How does a small helical protein grip a surface made mostly of loops? The site on HmuY from Roseivirga posed that problem. It mixed tyrosine rings, which offer both greasy faces and hydrogen-bonding tips, with exposed backbone and scattered charges. Any polar group that a binder covered there would give up water and need a partner in return.

The target sequence: MRKTYLLTLAVMMLAVVACSEDDPQPVALEVKSESNFEAPGDVYDYTTQPPTLVQENDYQYYDFSTNSEVSATGDWDIAIKGTTIITNGGINGDGGVQATTVAAIFDELDEVPASATFAADAEAALAINKNTDFANRWYSYANGIISPVPGRVVLIKDTEGNYVKLEIQCYYRDCPTEPTAGSDNGIYTFRYVYQPDGSMQFDFTGN

The starting minibinder, 71 residues long: SEEAKEAIREFIREKKEELRKIYQKEVERILSSSDSYSERVKNNNLRIAYEQEQDLMKILDKIEADFLANN

Predicted structure:
Amino acid sequence: MRKTYLLTLAVMMLAVVACSEDDPQPVALEVKSESNFEAPGDVYDYTTQPPTLVQENDYQYYDFSTNSEVSATGDWDIAIKGTTIITNGGINGDGGVQATTVAAIFDELDEVPASATFAADAEAALAINKNTDFANRWYSYANGIISPVPGRVVLIKDTEGNYVKLEIQCYYRDCPTEPTAGSDNGIYTFRYVYQPDGSMQFDFTGN
Amino acid sequence: SEEAKEAIREFIREKKEELRKIYQKEVERILSSSDSYSERVKNNNLRIAYEQEQDLMKILDKIEADFLANN
């Protein structure tokens, strides 16, 4: 009786292994996030007109494939300082990174739209634009407050040629619902989906 | 026409002066804000105001340049 149970269990385990399908299955991509990513802007002396640069701060560099901040000599995708977001491409790097901004709801955007027109960083024309051109700017400025524009998603083709959808959610420490003039600014909260297989899809990977 | 070109230059000049006044007022507001705000927060608010003014100035320059090139 004991030998019969052991043999039966071993056969069942071997049968389970032998009957396993080896077909790859799509894996749902997860939303990654960063909270309180500190990227303070340069410091100026405002007693002069125009203001005089006093301290030039470093960019803070980010790699979507590793979900982490990296060094300027690393395999960075974007870098942030104040309201400025640069890509590792064009005039700002050799990484071939391109980006664009689209009107979309982040949670409903399951693929790179056919209408998306990616660009590299150029002189006076950043791919992740911060000027008042609403089609290309990720934020609005009103009454001293920086607010991400609702329904504005940043699309990025990273250093590996892989696609990212990015939503900037906050520009203030701890992402307050109603930031004020006293809120600690230049501190980002963002979320993204990284597609590691090179396809333009944001829901599944491994096809 | 030269009359249209002169009108756009005057319009842009007037808008730039309005932006400078808005910027100056915002600087005064930030500098007079509560003493409880940290120096870092005040400096960041001043930088945001300056960058916004500069971005709007660049847009006005582009509007003017495009008009003058096409007329």
């Amino acid at each position: 009786m004991r030998k019969t149970y052991l043999l039966t269990l071993a056969v069942m385990m071997l049968a389970v292994v032998a009957c396993s399908e080896d077909d790859p299955q799509p894996v749902a991509l997860e939303v990654k996030s960063e909270s309180n990513f500190e990227a303070p802007g340069d410091v100026y002396d405002y007693t002069t007109q125009p203001p005089t640069l006093v301290q030039e701060n470093d960019y803070q560099y980010y790699d979507f494939s590793t979900n982490s901040e990296v060094s300027a000599t690393g395999d960075w995708d974007i870098a942030i300082k104040g309201t400025t977001i640069i890509t590792n491409g064009g005039i700002n790097g050799d990484g071939g990174v391109q980006a664009t901004t689209v009107a979309a709801i982040f949670d409903e955007l399951d693929e790179v739209p056919a209408s998306a027109t990616f660009a590299a960083d150029a002189e006076a024309a950043l791919a992740i634009n911060k000027n008042t051109d609403f089609a290309n700017r990720w934020y609005s400025y009103a009454n001293g407050i920086i607010s991400p524009v609702p329904g504005r998603v940043v699309l990025i083709k990273d250093t590996e040629g892989n696609y990212v959808k990015l939503e900037i959610q906050c520009y203030y420490r701890d992402c307050p619902t109603e930031p004020t003039a006293g809120s600690d600014n230049g501190i980002y909260t963002f979320r993204y989906v990284y597609q590691p297989d090179g396809s333009m899809q944001f829901d599944f990977t491994g096809n | 026409s030269e009359e249209a070109k002169e009108a756009i230059r005057e319009f842009i000049r007037e808008k730039k002066e309005e932006l400078r006044k808005i910027y100056q007022k915002e600087v005064e507001r930030i500098l007079s804000s509560s003493d409880s705000y940290s120096e870092r927060v005040k400096n960041n608010n001043l930088r945001i105001a300056y960058e916004q003014e500069q971005d709007l100035m660049k847009i006005l320059d582009k509007i003017e340049a495009d008009f003058l090139a096409n007329n």

All structures and changes in binding described here came from computation, and none was checked by experiment.

At the start, the binder's second helix ran across the site, from the target's Gly182 and Asp184 at one end, past its tyrosines, to its Lys130 and Thr132 at the other. Each variant was built on the best design so far, the reference, and compared with it. Swapped residues always belong to the binder, and the partners they touch belong to the target.

## Variant 1

We begin in the middle of the second helix, with I48M, A49T and E51A. Ile48 had rested against the target's Tyr141, Ile146 and Asn185, and Ala49 had grazed Tyr141. Glu51 had hydrogen-bonded to Thr83 and paired with Lys130.

The variant scored far below the reference and had no reliable docking position. Losing Glu51's polar bonds was a plausible cause, though the other swaps could have contributed.

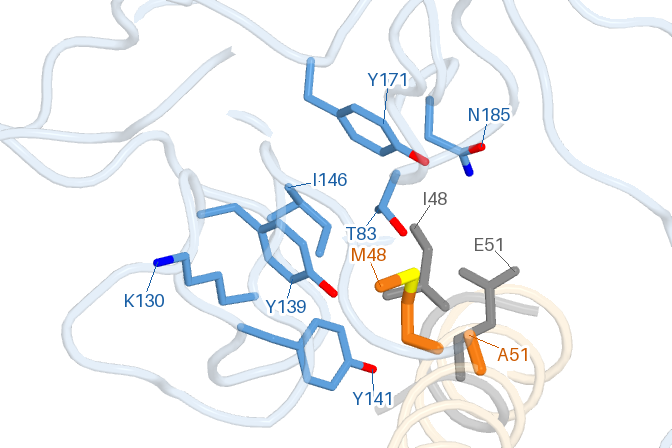
I48M and E51A, with old side chains in gray, new ones in orange, and target residues including Thr83, Lys130 and Tyr141 in blue. Here and below, any dashes link polar atoms that lie close in one sampled model; the discussion ignores those that don't recur across predictions.

## Variant 2

Next came R40Y, R47E and A49Y. Arg40 had formed a salt bridge with the target's Asp184. Arg47 had lain against Gly41 and Asp42, hydrogen-bonding to Tyr171 and, through backbone, to Tyr46. Ala49 had only brushed Tyr141.

These swaps were predicted to diminish binding sharply, and no convincing complex emerged. Removing positive charge near the target's aspartates may have been costly, as may crowding a ring into alanine's space.

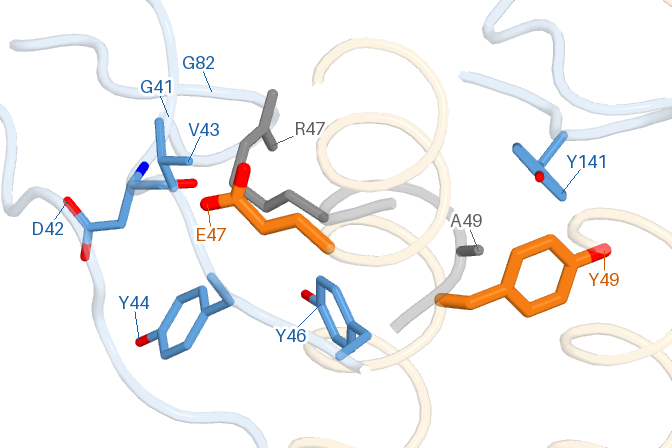
R47E and A49Y near the target's Gly41, Asp42, Tyr46 and Tyr141.

## Variant 3

I59E placed a charge late in the second helix, where isoleucine had touched the target's Thr132.

The prediction came out about level, so the reference stayed. Glu59 leaned on Asn131 instead, while the binder's Asp55 lost its contact there. The position apparently tolerated a charge without profiting from it.

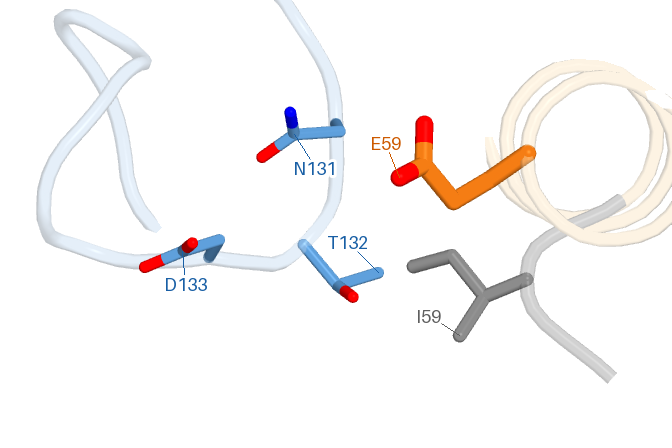
I59E beside the target's Asn131, Thr132 and Asp133.

## Variant 4

Q52Y and K62S both changed the second helix. Gln52 had hydrogen-bonded to the target's Arg137 and lain against Tyr141, while Lys62 had no lasting partner.

The pair came out ahead in the prediction and became the reference. Tyr52 kept the bond to Arg137 and contacted both Tyr139 and Tyr141, and Ser62 bonded to the backbone of Ala124. A ring with a polar tip seemed well suited to these tyrosines, although the credit could not be divided between the swaps.

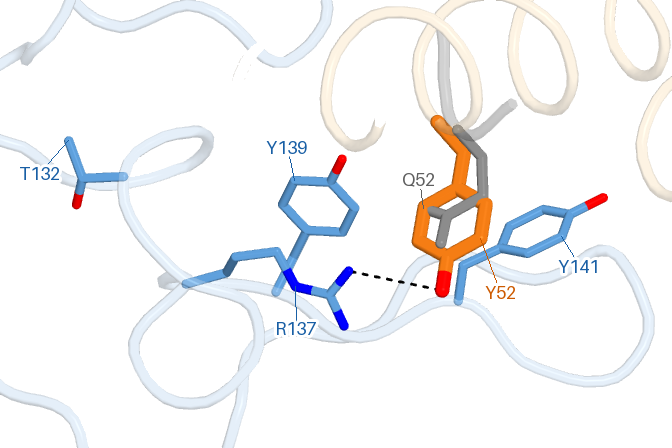
Q52Y among the target's Arg137, Tyr139 and Tyr141.

## Variant 5

V27K changed the first helix and I59A the second. Val27 had scarcely reached the target's Gln49, whereas Ile59 now sat against Asn131, Thr132 and Phe134.

Together they were predicted to boost binding, and both were carried forward. Lys27 lay along the target's Tyr46 and hydrogen-bonded to the backbone of Tyr46 and Thr48, while the binder's Gln24 gained a bond to Gln49. Ala59 still touched Phe134, and its backbone bonded to that of Asn131. Lysine's reach probably helped engage the first helix, but it was never tested alone.

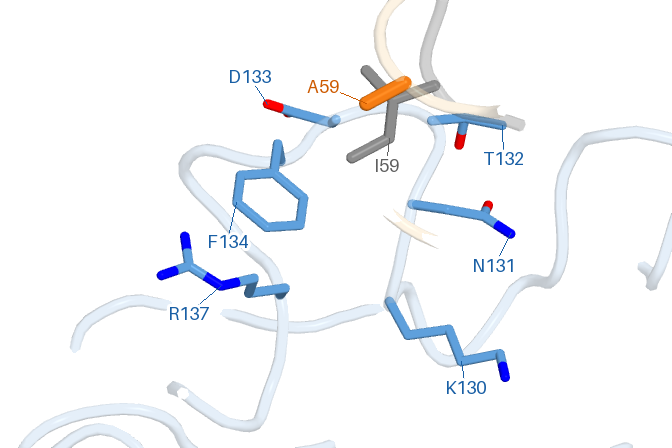
I59A beside the target's Asn131, Thr132 and Phe134.

## Variant 6

L46F, L56I and A59V reshaped hydrophobic side chains along the second helix. Leu46 had touched the target's Tyr46. Leu56 and Ala59 had both met Phe134, with Ala59 also making its backbone bond to Asn131.

The result fell far behind in the prediction. Phe46 and Ile56 kept their predecessors' partners, and Val59 touched Thr132 and Phe134 but lacked the backbone bond. The binder's Lys27 also lost its packing against the target's Tyr46, suggesting that the new ring competed for that space.

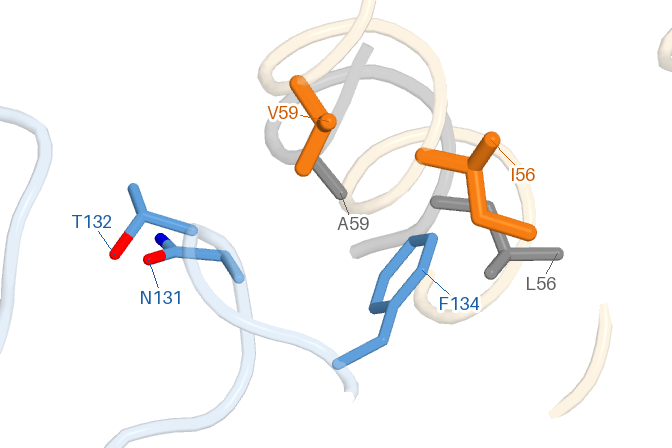
A59V and L56I near the target's Asn131, Thr132 and Phe134.

## Variant 7

E26K reversed a charge on the first helix, and R47Q removed one from the second. Glu26 had packed against and hydrogen-bonded to the target's Tyr141. Arg47 had touched Gly41 and made a backbone bond to Tyr46.

This variant scored far below the reference. Lys26 hardly reached Tyr141, while Gln47 preserved arginine's contacts. The binder's Asp55 gained a salt bridge to Arg137, but it and Tyr52 both lost Tyr139. A weakened hold on the target's tyrosines may explain part of the drop.

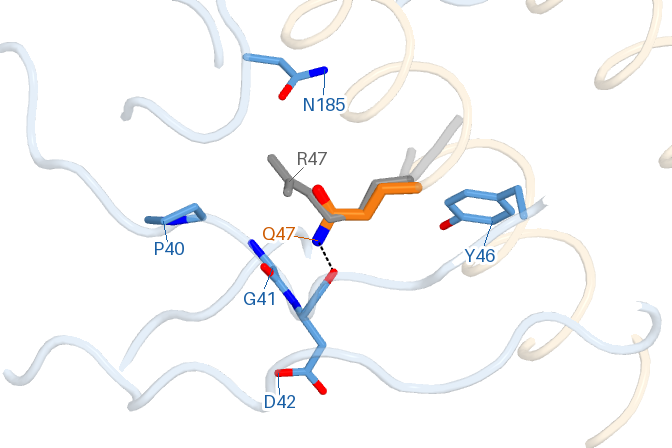
R47Q beside the target's Gly41, Asp42 and Tyr46.

## Variant 8

L46Y and S62Y added rings to the second helix, where Leu46 had met the target's Tyr46 and Ser62 now rested on Thr132.

The swaps were predicted to diminish binding. Each tyrosine kept the old partner, but the binder's Lys27 lost its packing on the target's Tyr46 and its bond to Thr48. Once more, a ring at position 46 seemed to displace the lysine.

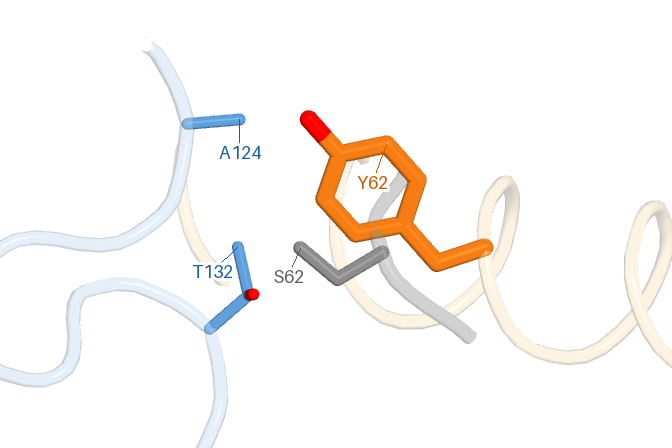
S62Y near the target's Ala124 and Thr132.

## Variant 9

R47Q returned, this time with R29S on the first helix. Arg29 had skimmed the target's Tyr141 and Gly144, and Arg47 had contacted Gly41 and Tyr46.

The pair came out behind in the prediction. Ser29 found no regular partner, Gln47 again retained the local contacts, and the binder's Lys27 lost its bond to Thr48. Those changes did not clearly explain the loss, though less positive charge near the target's Asp42 might have mattered.

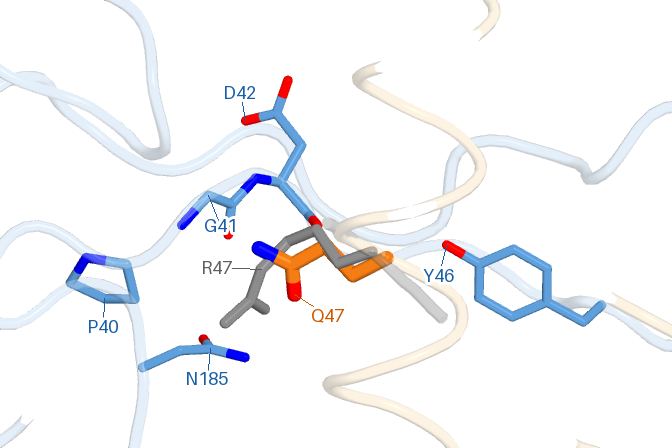
R47Q with the target's Gly41, Asp42, Tyr46 and Asn185.

## Variant 10

L46P, I48T and Y52Q altered the center of the second helix. Leu46 had lain on the target's Tyr46, Ile48 against Tyr141, Ile146, Tyr171 and Asn185, and Tyr52 against Tyr139 and Tyr141.

Predicted binding diminished greatly, leaving no trustworthy placement of the binder. Proline cannot donate the backbone hydrogen bond that a helix needs, making it a likely culprit, although the Tyr52 ring disappeared too.

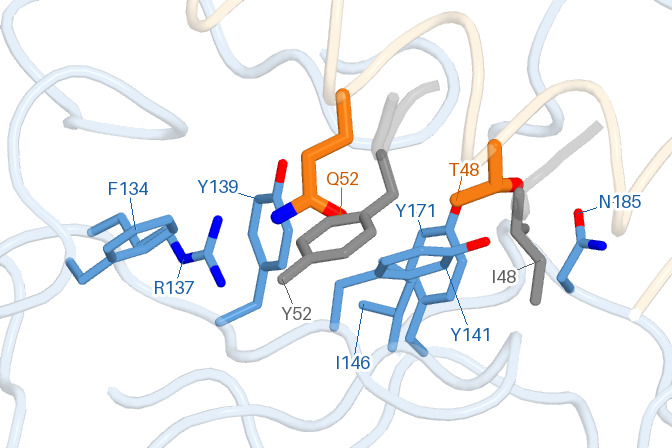
I48T and Y52Q near the target's Tyr139, Tyr141, Ile146 and Tyr171.

## Variant 11

The same helix then received N44M and E51P. Asn44 had made a backbone hydrogen bond with the target's Asn185. In this reference, Glu51 only lightly touched Gly41, Gly82, Thr83, Tyr139 and Tyr171.

The variant scored far lower, and its docking was uncertain. With Glu51's contacts so light, proline's disruption of the helix seemed a likelier cause than lost packing, though Met44 could not be excluded.

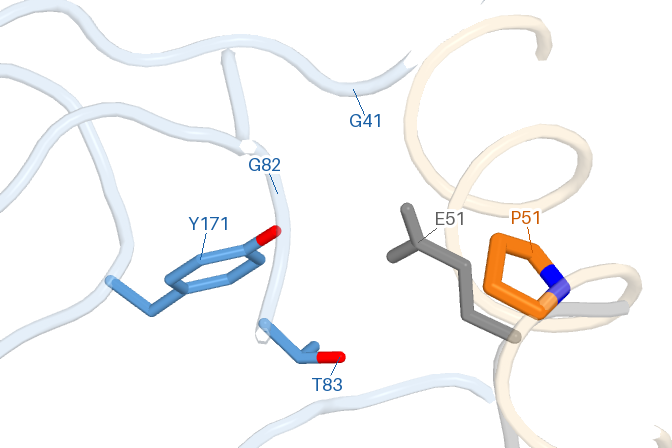
E51P, laid onto the earlier design's pose, near the target's Gly41, Gly82, Thr83 and Tyr171.

## Variant 12

Y37K and Y50L each replaced a binder tyrosine. Tyr37, in the loop between the helices, had covered the target's Ala181 and Gly182. Tyr50, on the second helix, had nestled against Tyr44, Tyr46 and Pro51.

The prediction put this variant behind the reference. Leu50 kept the same partners, but Lys37 made no lasting contact. A flat ring probably suited the exposed alanine and glycine better than a flexible charged chain, although leucine may also have fitted less closely.

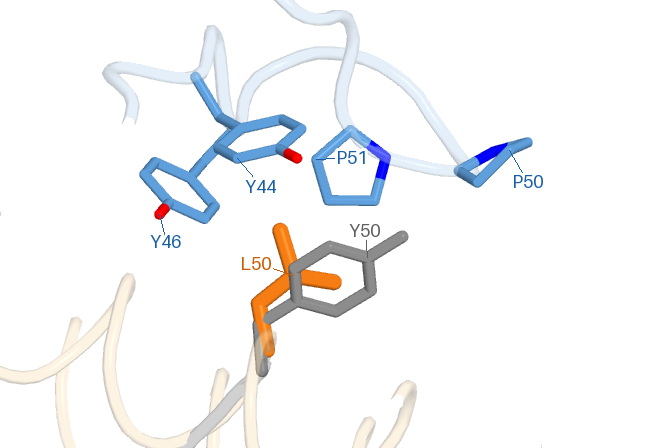
Y50L against the target's Tyr44, Tyr46 and Pro51.

## Variant 13

Y23F removed a hydroxyl from the first helix, and S62L enlarged a side chain on the second. Tyr23 had grazed the target's Tyr46, Gln49 and Pro51, while Ser62 had touched Thr132.

The variant scored about even with the reference and was not adopted. Phe23 had no consistent partner, and Leu62 still met Thr132. Both positions appeared peripheral.

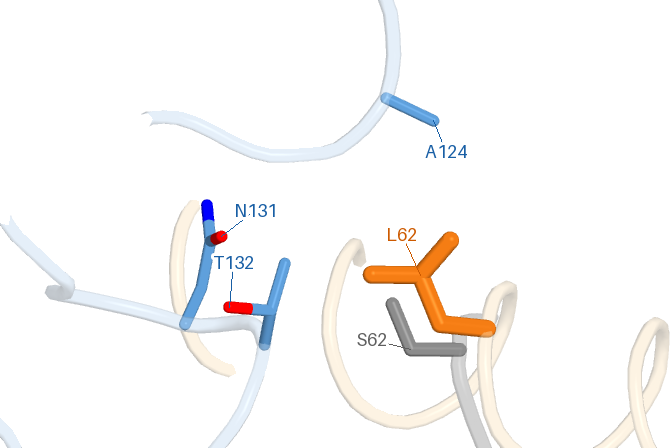
S62L near the target's Ala124, Asn131 and Thr132.

## Variant 14

V41I added a single carbon early in the second helix, where valine had rested on the target's Gly182.

This swap was predicted to boost binding, and it entered the reference. Ile41 retained Gly182 and also reached Asp184, although the binder's Ser62 lost Thr132. Because glycine leaves its backbone exposed, the longer side chain probably covered this loop more fully.

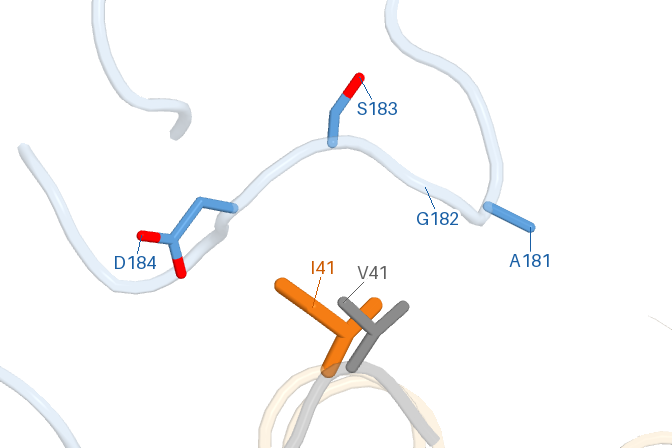
V41I against the target's Ala181, Gly182, Ser183 and Asp184.

## Variant 15

R47I and D55R changed charges on the second helix. Arg47 had touched the target's Gly41 and hydrogen-bonded to Tyr171, Asn185 and, through backbone, Tyr46. Asp55 had paired with Lys130, touched Asn131 and bonded to Tyr139.

The variant came out far behind in the prediction, with no dependable bound arrangement. Isoleucine could not supply arginine's side-chain bonds, and Arg55 would have faced a like charge on Lys130. Either could have been responsible.

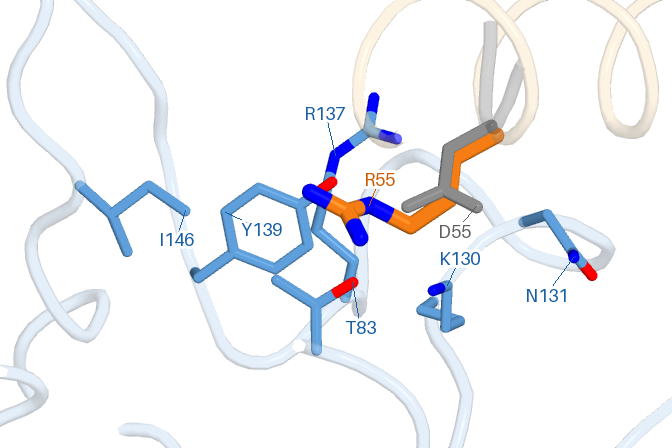
D55R, laid onto the earlier design's pose, near the target's Lys130, Asn131, Arg137 and Tyr139.

## Variant 16

L46Y now appeared alone, replacing the binder leucine that lay against the target's Tyr46.

It scored far below the reference. The new ring still touched that tyrosine, and the binder's Asn44 and Asn45 gained bonds to Asn185. However, Lys27 lost both its packing and its hydrogen bond to the target's Tyr46, and Gln24 lost Gln49. Here the cost belonged to one swap, most likely because the ring crowded out the first helix.

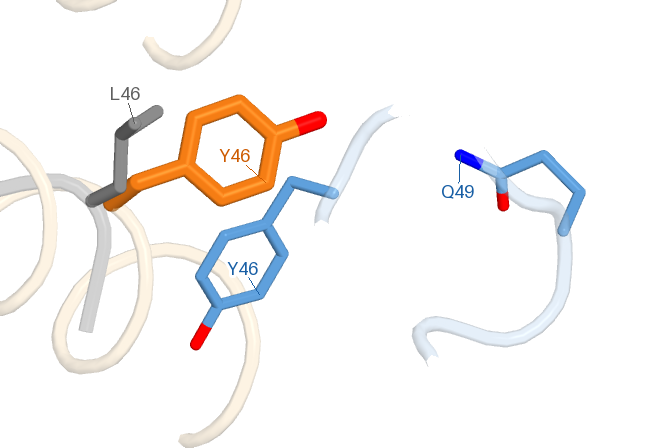
L46Y beside the target's Tyr46 and Gln49.

## Variant 17

I48D, A59I and L60M all lay on the second helix. Ile48 had packed against the target's Tyr141, Ile146 and Asn185. Ala59 had touched Phe134, and Leu60 had no regular partner.

The combination scored above the reference and replaced it. Asp48 contacted Ile146 and hydrogen-bonded to Tyr171 and Asn185, plausibly repaying the cost of shedding water. Ile59 spread across Asn131, Asp133 and Phe134, and Met60 joined it on Phe134. Either the polar bonds or the added packing could have driven the gain.

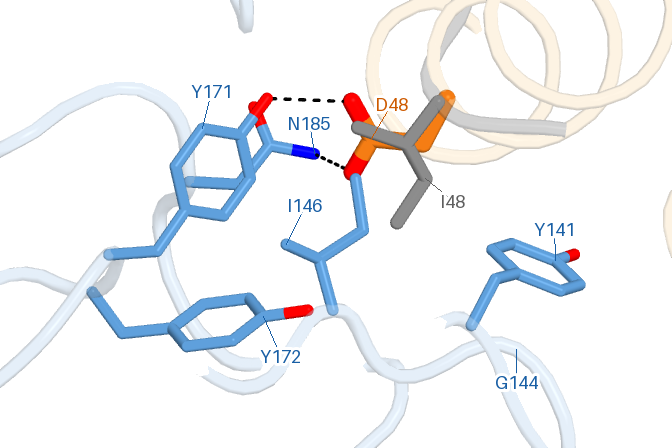
I48D among the target's Tyr141, Ile146, Tyr171 and Asn185.

## What the predictions favored

Variant 17 was the best design overall, scoring far above the start with a confidently modelled interface. It carried V27K, V41I, I48D, Q52Y, L60M and K62S, with position 59 back at isoleucine.

Its sequence: SEEAKEAIREFIREKKEELRKIYQKEKERILSSSDSYSERIKNNNLRDAYEYEQDLMKIMDSIEADFLANN

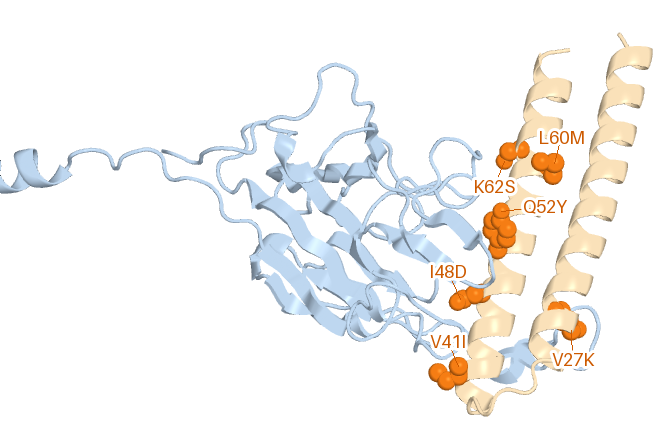
The final complex, with the target in pale blue, the binder in pale orange, and side chains that differ from the start as orange spheres.

The predictions favored rings and hydrophobic side chains over the target's exposed surfaces. The binder's Tyr37 and Ile41 covered the Gly182 loop, Tyr50 met Tyr44, Tyr46 and Pro51, and Tyr52 met Tyr139 and Tyr141. Its Leu56, Ile59 and Met60 gathered around Phe134, although position 59 allowed some variety.

They also favored polar groups with matched partners. The binder's Arg40 paired with Asp184, Glu51 and Asp55 with Lys130, and Asp48 bonded to Tyr171 and Asn185. From the first helix, Glu26 reached Tyr141 and Lys27 reached the target's Tyr46.

The clearest thing to avoid was a ring at binder position 46, where leucine appeared to leave room for Lys27. Variants that replaced Arg47, put proline in the second helix, or reversed the charge at 26 or 55 also lost predicted binding, though always alongside other swaps. Overall, the predictions favored an unbroken helix, with partners for its charges and room for the first helix to reach the target.